Engineer: The target is the bacterial 30S ribosomal protein S30, with this sequence: MELQIEARNLELRQSWKDRIEQEKEKLLRHHPGLVHHLRATVEGTKQYKEGGYELLVVASVPNDTVVVKKRGEKVTTLIVEAFDTLGLQLKEMQRKKRQTFKTQDTERFNALDEATEAGAPE

The starting binder is a nanobody: EVQLLESGGGEVQPGGSLRLSCAASGFTVSSSVMSWYRQAPGKQREWVSTIAYDGGTMYAESVKGRFTISRDNAKNTLYLQMSSLRAEDTAVYYCAAADLDAGSASNWDYWGQGTLVTVKP

Modelled complex:
């Protein structure tokens, strides 16, 4: 699994990197072998009277990706919240794949076989 | 209102190239997280590539090194440059955008209609 940690408009603190690593380790324990790449970006948002931060986490999994954005004043809180949300999204995605495979397999097959699908060119 | 309109699909020989376009309206491409997905006959829709608003890109392993996602902010358009195309790349390709201002989730709130790419064996 590959992890990239980036910053925009600020310098990364070691405590943020360490916390991202910790949260990544927890995530990988709950979803072994699922996440292929993870990119976390911390950005300073200075557009309001008080400074603020955004954290964007993009995770690639087999056949899909998960994107989480959190805003707030404390980056370590955003990290915890983002990885908690990511974990819930991964769990929900796995549930949907099992349900979609059973239910929608026929629908996809028929749509493509009919040579017309929602969003067909023309 | 948000609309995504794909174009650029067609038939191509193995090893060939195509560039897909996704013209966006109702939001700004450079401020959004956008992705390409594809769906081949008899398969589930699968993720292809993502570009984040900070310019960072990610690719599915099956297309890494062959496909390039990009955007043109002046035209408010997302692109997918595909090269070294293979038969397994045959699919309907969709662009998608996420409304992350609604609190974070990875739901792709907006989808285009799709454009068909056929790589003739």
């Amino acid at each position: 699994m590959e992890l990239q940690i980036e910053a925009r408009n600020l310098e990364l603190r070691q405590s943020w990197k360490d916390r991202i690593e910790q949260e990544k380790e927890k995530l990988l324990r709950h979803h072994p072998g699922l996440v292929h790449h993870l990119r976390a970006t911390v950005e300073g948002t200075k557009q309001y009277k008080e400074g603020g931060y955004e954290l964007l986490v993009v995770a690639s999994v087999p056949n899909d990706t998960v994107v989480v954005k959190k805003r707030g004043e404390k980056v370590t809180t955003l990290i915890v919240e983002a990885f908690d949300t990511l974990g819930l999204q991964l769990k929900e995605m796995q549930r949907k794949k099992r349900q979609t495979f059973k239910t929608q397999d026929t629908e996809r097959f028929n749509a493509l076989d009919e040579a017309t699908e929602a969003g067909a060119p023309e | 209102e948000v609309q995504l309109l794909e174009s650029g699909g067609g038939e191509v020989q193995p090893g060939g190239s195509l560039r897909l376009s996704c013209a966006a309206s109702g939001f700004t491409v450079s401020s959004s997280v956008m992705s390409w997905y594809r769906q081949a006959p008899g398969k589930q829709r699968e993720w292809v590539s993502t570009i984040a608003y900070d310019g960072g890109t990610m690719y599915a392993e099956s297309v890494k090194g062959r496909f390039t996602i990009s955007r043109d902010n002046a035209k408010n358009t997302l692109y997918l440059q595909m090269s070294s195309l293979r038969a397994e790349d045959t699919a309907v390709y969709y662009c998608a955008a996420a409304d992350l201002d609604a609190g974070s989730a990875s739901n792709w709130d907006y989808w285009g209609q799709g454009t068909l790419v056929t790589v003739k064996p």

How does it sit on the target?

Analyst: All structures and outcomes here come from computational predictions of the interface, not from measurements. Numbering runs sequentially along each chain, without an antibody scheme.

The nanobody lies across the target's strands. In CDR2, its D54 forms a salt bridge with target R39. Framework residues Y37 and W47 meet the region around target D64, while CDR3 follows the target strand from T65 to R71.

Engineer: Binder S106 rests against target V66, pairs backbones with V67 and hydrogen-bonds to Q89. Is predicted binding preserved, improved or reduced following S106K?

Analyst: Preserved, so the starting design remains the template, the best design so far. The lysine only grazes target Q89, but binder G103 gains a backbone hydrogen bond with target K69, which may compensate.

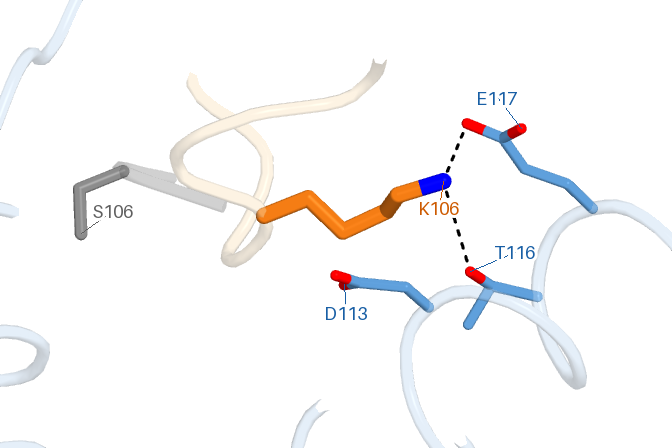
S106K near target D113, T116 and E117, with the old binder laid onto the new pose, the old side chain gray, the new one orange and target residues blue. These views use one predicted model apiece and draw its polar contacts as dashes; only those that persist from model to model count as bonds in the text.

Engineer: Besides its salt bridge with target R39, binder D54 hydrogen-bonds to target T41. Is D54W tolerated without loss of predicted affinity?

Analyst: Yes, it is about unchanged, and the template stays. Tryptophan lies against target R8, T41 and L56, while the backbone of binder T57 bonds to target R39. These contacts plausibly offset the lost charge pair.

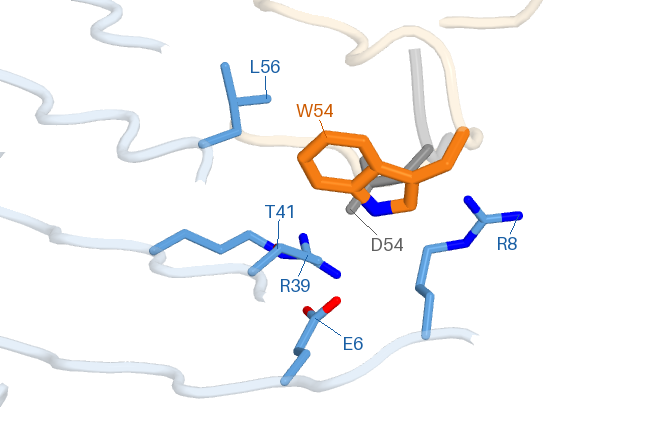
D54W with target R8, R39, T41 and L56.

Engineer: In CDR3, A102 has no steady contact, and W108 leans on target T65 and V67. Where does the A102D, W108L variant land relative to the template?

Analyst: Far above it in the predictions, and it becomes the template. D102 forms salt bridges with target K69 and R71. L108 sits against target D64 and T65, its backbone bonding to D64. The pose shifts, with binder S35 now hydrogen-bonding to target T65 and binder Y37 to the backbone of target V61. An acid suits that basic patch, and the smaller leucine may let the binder settle, but neither replacement can be credited alone.

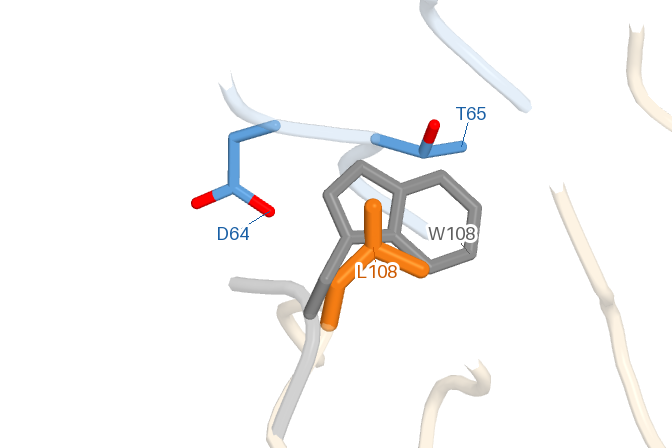
W108L beside target D64 and T65, with the old binder laid onto the new pose.

Engineer: Binder T50 brushes target V58 and T65, and D102 holds those new salt bridges. How does T50Q with D102Q stack up against the template on predicted binding?

Analyst: Far behind it. Q50 meets target V58, but Q102 has no steady partner, and binder S35 loses its bond to target T65. Removing the charge is a likely cost, though the longer side chain at 50 may contribute.

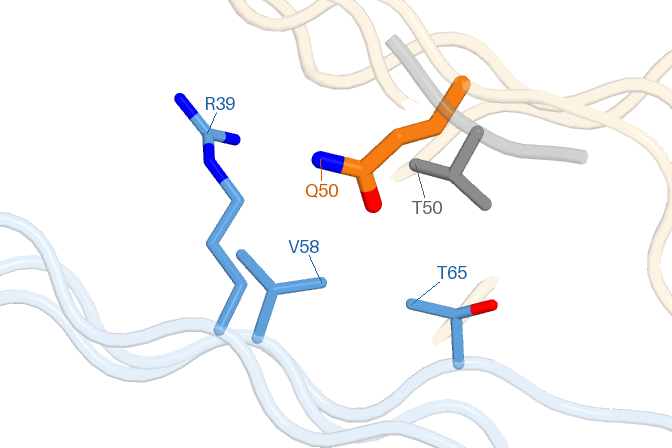
T50Q with target R39, V58 and T65.

Engineer: Take that bond between CDR1 residue S35 and target T65. With S35Y, is modelled binding tightened or loosened?

Analyst: Greatly loosened, by the look of it. No reliable pose emerges, so the new contacts are unknown. A ring probably cannot fit where the small serine makes its bond.

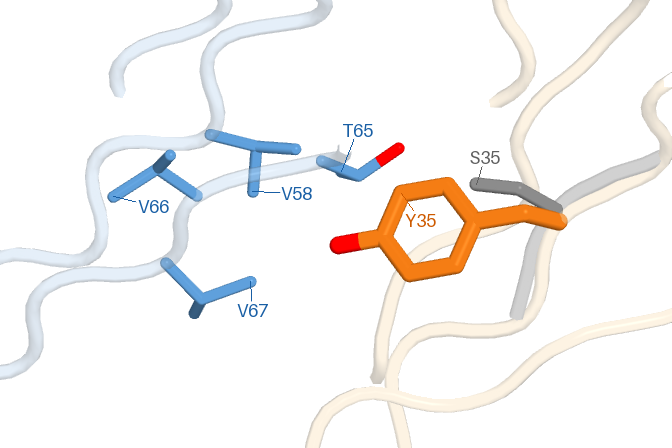
S35Y laid onto the earlier design's pose, near target V58, T65, V66 and V67.

Engineer: Binder V33 touches target V58 and V67, and binder L100 also meets V67. What happens to predicted binding following V33M and L100F?

Analyst: It is reduced. M33 contacts target T65 and V67, while F100 contacts target K69 instead of V67. Binder G103 loses its backbone bonds to target K69 and K70, suggesting that extra bulk at either position displaces CDR3.

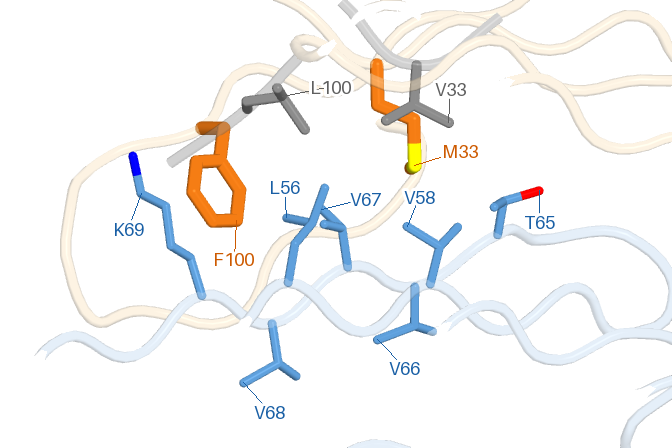
V33M and L100F with target V58, T65, V67 and K69.

Engineer: In CDR2, M58 lies against target H37, R39 and V58, while T50 only skims the target. Are T50G and M58D tolerated together without loss of computed affinity?

Analyst: Yes, it is about the same, though neither is carried forward. G50 has no steady contact. D58 keeps target H37 and forms a salt bridge with R39, which may make up for the lost hydrophobic contact with target V58.

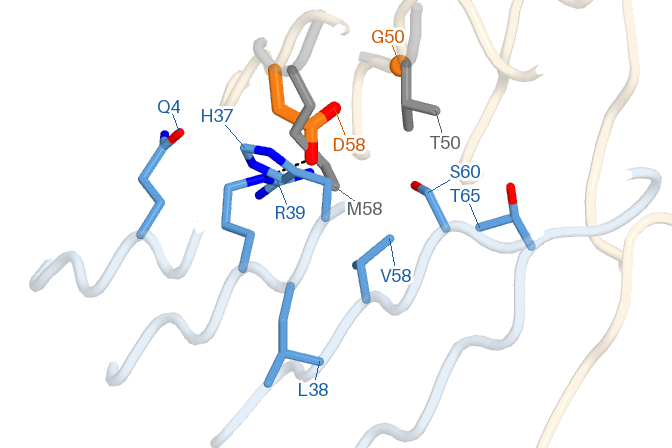
M58D and T50G with target H37, R39, V58 and T65.

Engineer: Binder G56 just reaches target R39. Where does the G56K variant land relative to the template?

Analyst: Far below it, as predicted. The lysine lies against target R39, and binder W47 loses contact with target H36. Adjacent positive charges may be unfavorable, or this CDR2 position may need glycine's small size and backbone freedom.

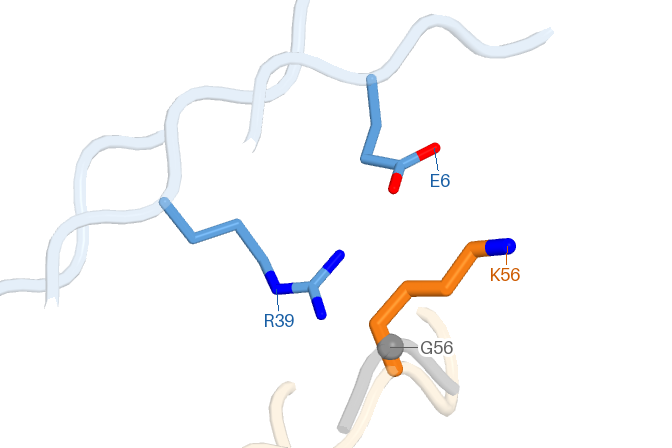
G56K beside target E6 and R39.

Engineer: At that same glycine by target R39, how does G56W stack up on predicted binding?

Analyst: Far behind the template. Tryptophan hydrogen-bonds to target Q4 and contacts R39 and V58, but the pose shifts. Binder S35 loses its bond to target T65, and binder Y37 its bonds to the backbone of target V61 and D64. Since charged and aromatic replacements both fare badly, glycine itself seems to matter.

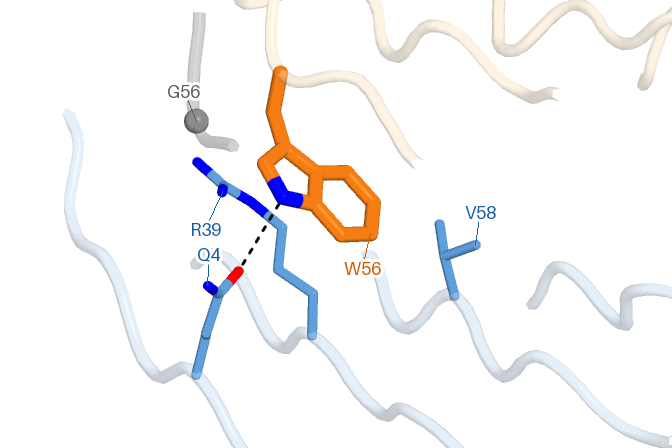
G56W with target Q4, R39 and V58.

Engineer: Binder L100 rests on target V67. With L100V, is modelled binding tightened or loosened?

Analyst: Tightened, by the look of it, and this becomes the template, retaining A102D and W108L. Valine touches both V67 and K69 on the target, and the backbone of binder T57 gains a bond to target Q4. A compact hydrophobic side chain seems to fit better against this strand.

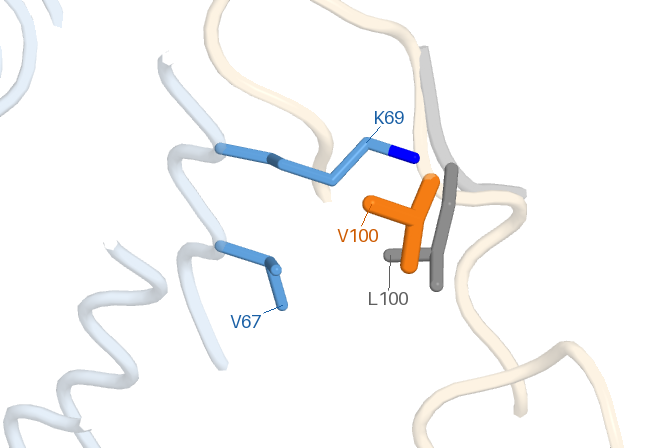
L100V beside target V67 and K69.

Engineer: Binder M58 contacts target H37, R39 and V58, and binder G103 bonds through its backbone to target K69 and K70. Is predicted binding preserved, improved or reduced following M58H with G103W?

Analyst: Sharply reduced, and the binder cannot be placed with confidence. Tryptophan may disrupt the close backbone approach that glycine allows, but its effect cannot be separated from the histidine's.

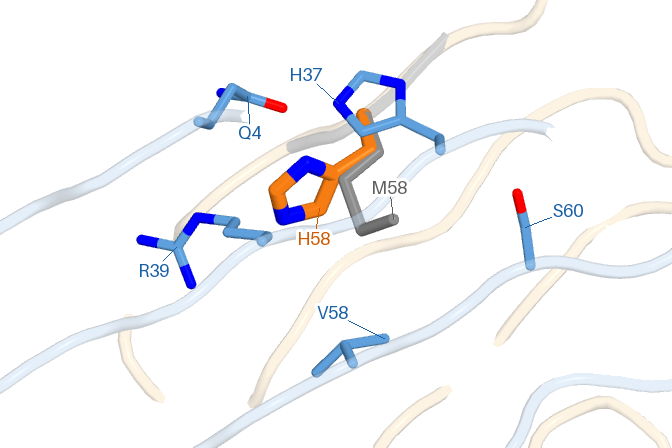
M58H laid onto the earlier design's pose, near target H37, R39 and V58.

Engineer: Binder N107 hydrogen-bonds to target D64 and Q89, and its neighbor L108 sits on target D64 and T65. Are N107Y and L108Y tolerated without loss of predicted affinity?

Analyst: No, the predicted loss is large. Y107 has no steady contact, and Y108 keeps only target T65. Binder S35 and Y37 lose their bonds to target T65 and V61, respectively. Together, the rings may be too bulky for this polar network.

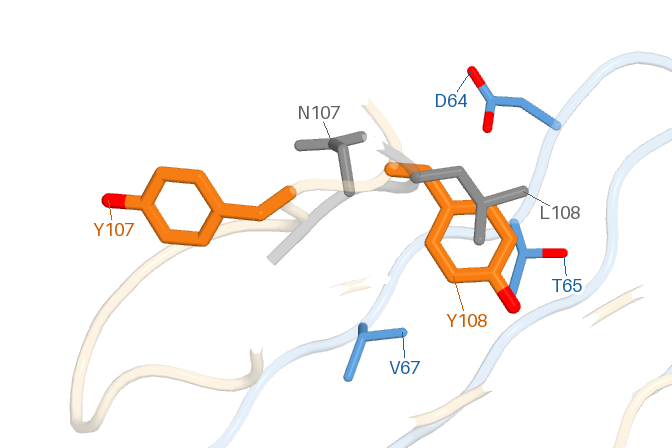
N107Y and L108Y near target D64, T65 and V67, with the old binder laid onto the new pose.

Engineer: Return to binder M58, against target H37, R39 and V58. Where does M58V alone land?

Analyst: Below the template in the predictions. The valine keeps target H37 and R39 but misses target V58, and binder T57 loses its bond to target Q4. It probably lacks methionine's reach, without offering aspartate's compensating charge.

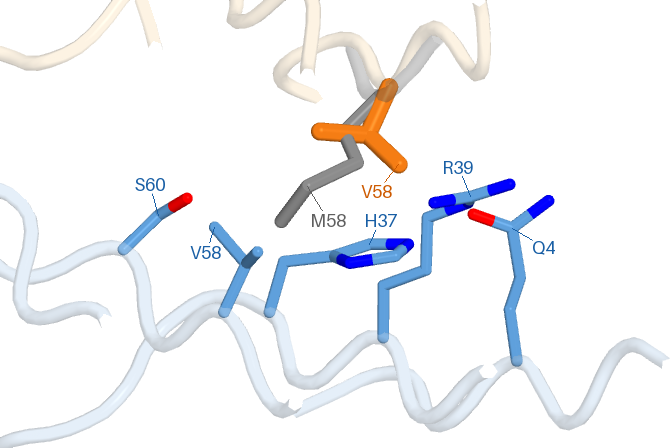
M58V with target Q4, H37, R39 and V58.

Engineer: Binder Y53 hydrogen-bonds to target E54 and leans on L56. How does Y53W, paired with M58Y at that same methionine, stack up on computed binding?

Analyst: Far behind the template. W53 contacts target L56 and K69 but lacks the E54 bond. Y58 keeps target R39 and V58 while losing H37. The missing hydroxyl at 53, the rigid ring at 58, or both could be responsible.

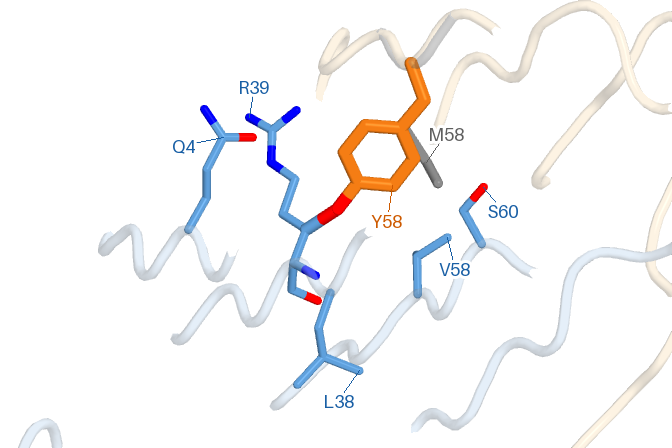
M58Y near target Q4, R39 and V58, with the old binder laid onto the new pose.

Engineer: In the template's CDR3, D101 grazes target K69, and A105 touches Q89 on a target helix. With D101W and A105H, is modelled binding tightened or loosened?

Analyst: Much loosened, it appears. W101 finds no steady partner. H105 contacts target V68 and T85 and hydrogen-bonds to Q89, but binder D102 loses its salt bridge with target R71. That loss, along with removing an acid near the basic patch, may outweigh the added contacts.

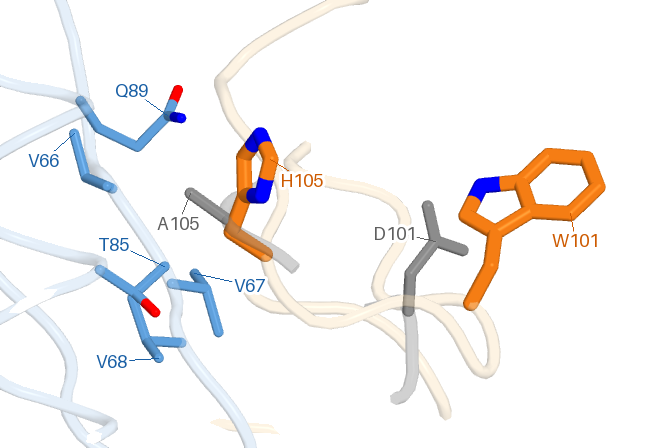
A105H and D101W with target V68, T85 and Q89.

Engineer: Binder V100 sits against target V67 and K69. Is predicted binding preserved, improved or reduced following V100Y?

Analyst: Greatly reduced. Tyrosine keeps target K69 but loses V67, and binder D102 no longer lies against target R71. Phenylalanine here also lost V67, which suggests that aromatic rings fit this spot poorly.

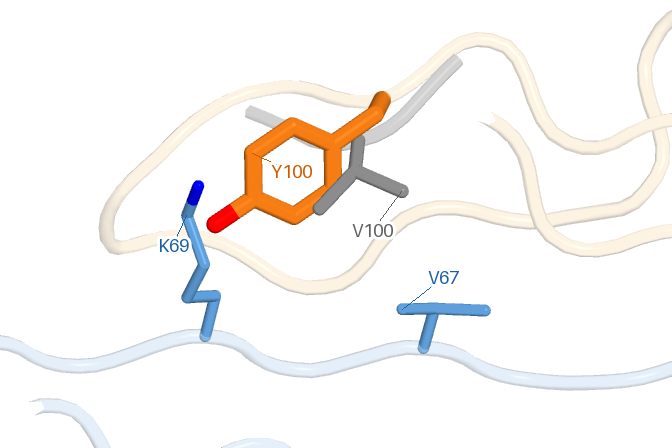
V100Y beside target V67 and K69.

Engineer: A52 in CDR2 makes only glancing contact with target R39 and L56. Is A52Y tolerated without loss of affinity?

Analyst: No, predicted affinity falls steeply. Tyrosine reaches target R39 and V58, but binder Y37 loses target P62, binder W47 loses target H36, and binder T57 loses target Q4. The ring may act as a wedge between the surfaces.

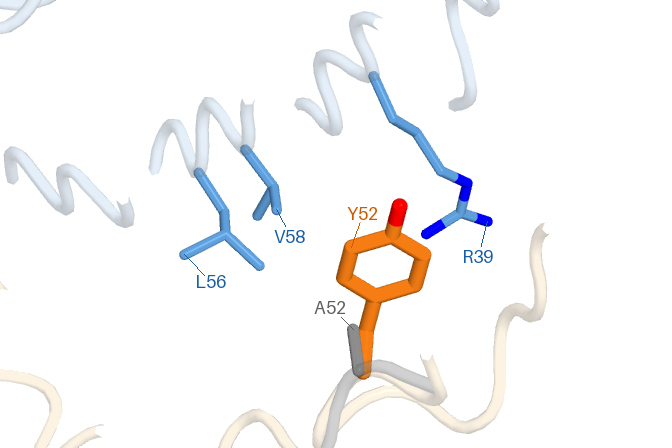
A52Y with target R39, L56 and V58.

Engineer: Binder S32 has no steady contact, and binder D101 only brushes target K69. Where does the S32Y, D101E variant land relative to the template?

Analyst: Below it, by prediction. Y32 still has no steady partner, and E101 still just brushes target K69. Binder T57 loses its bond to target Q4, but contacts at the replaced positions do not explain the decline.

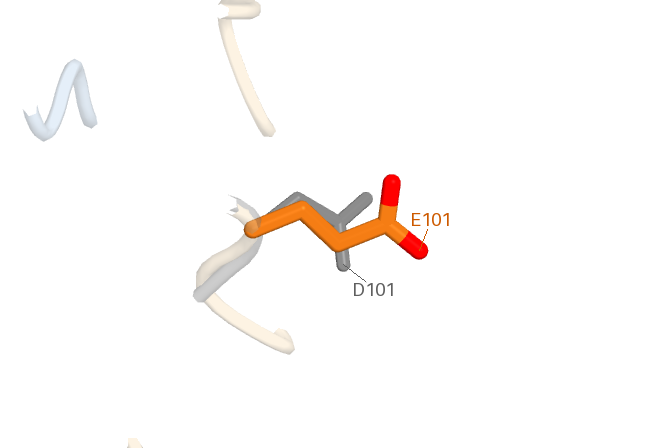
D101E, with no target residue close enough to be drawn.

Engineer: Which design is best overall?

Analyst: The one carrying L100V, A102D and W108L, which is predicted to bind far better than the start and has a confidently modelled interface. Its sequence is: EVQLLESGGGEVQPGGSLRLSCAASGFTVSSSVMSWYRQAPGKQREWVSTIAYDGGTMYAESVKGRFTISRDNAKNTLYLQMSSLRAEDTAVYYCAAADVDDGSASNLDYWGQGTLVTVKP

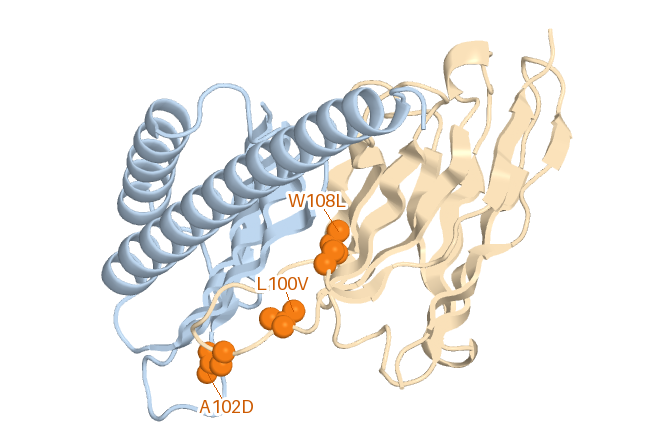
The whole final complex, with the target pale blue, the binder pale orange and the side chains changed by L100V, A102D and W108L as orange spheres.

Engineer: What does this target want from a binder?

Analyst: The predictions favor a CDR3 lying closely along the target strand from D64 to R71. On the binder, that means a compact valine at 100 against target V67 and K69, plus aspartate at 102 by target K69 and R71 and leucine at 108, the last two favored as a pair. Binder G103 and S106 supply backbone pairing, while binder S35, Y37 and N107 hydrogen-bond around target D64 and T65, and framework W47 covers target H36, H37 and S60.

In CDR2, they favor small residues, alanine at 52 and glycine at 56, with Y53 kept for its bond to target E54. Position 54 accepts aspartate or tryptophan. Position 58 prefers methionine to valine, though aspartate facing target R39 holds level alongside T50G.

They disfavor tyrosine at binder positions 35, 52 and 100, large side chains at 56, and combinations that break the salt bridge to target R71 or the bonds around target D64. Added bulk often makes new local contacts here while costing established ones elsewhere.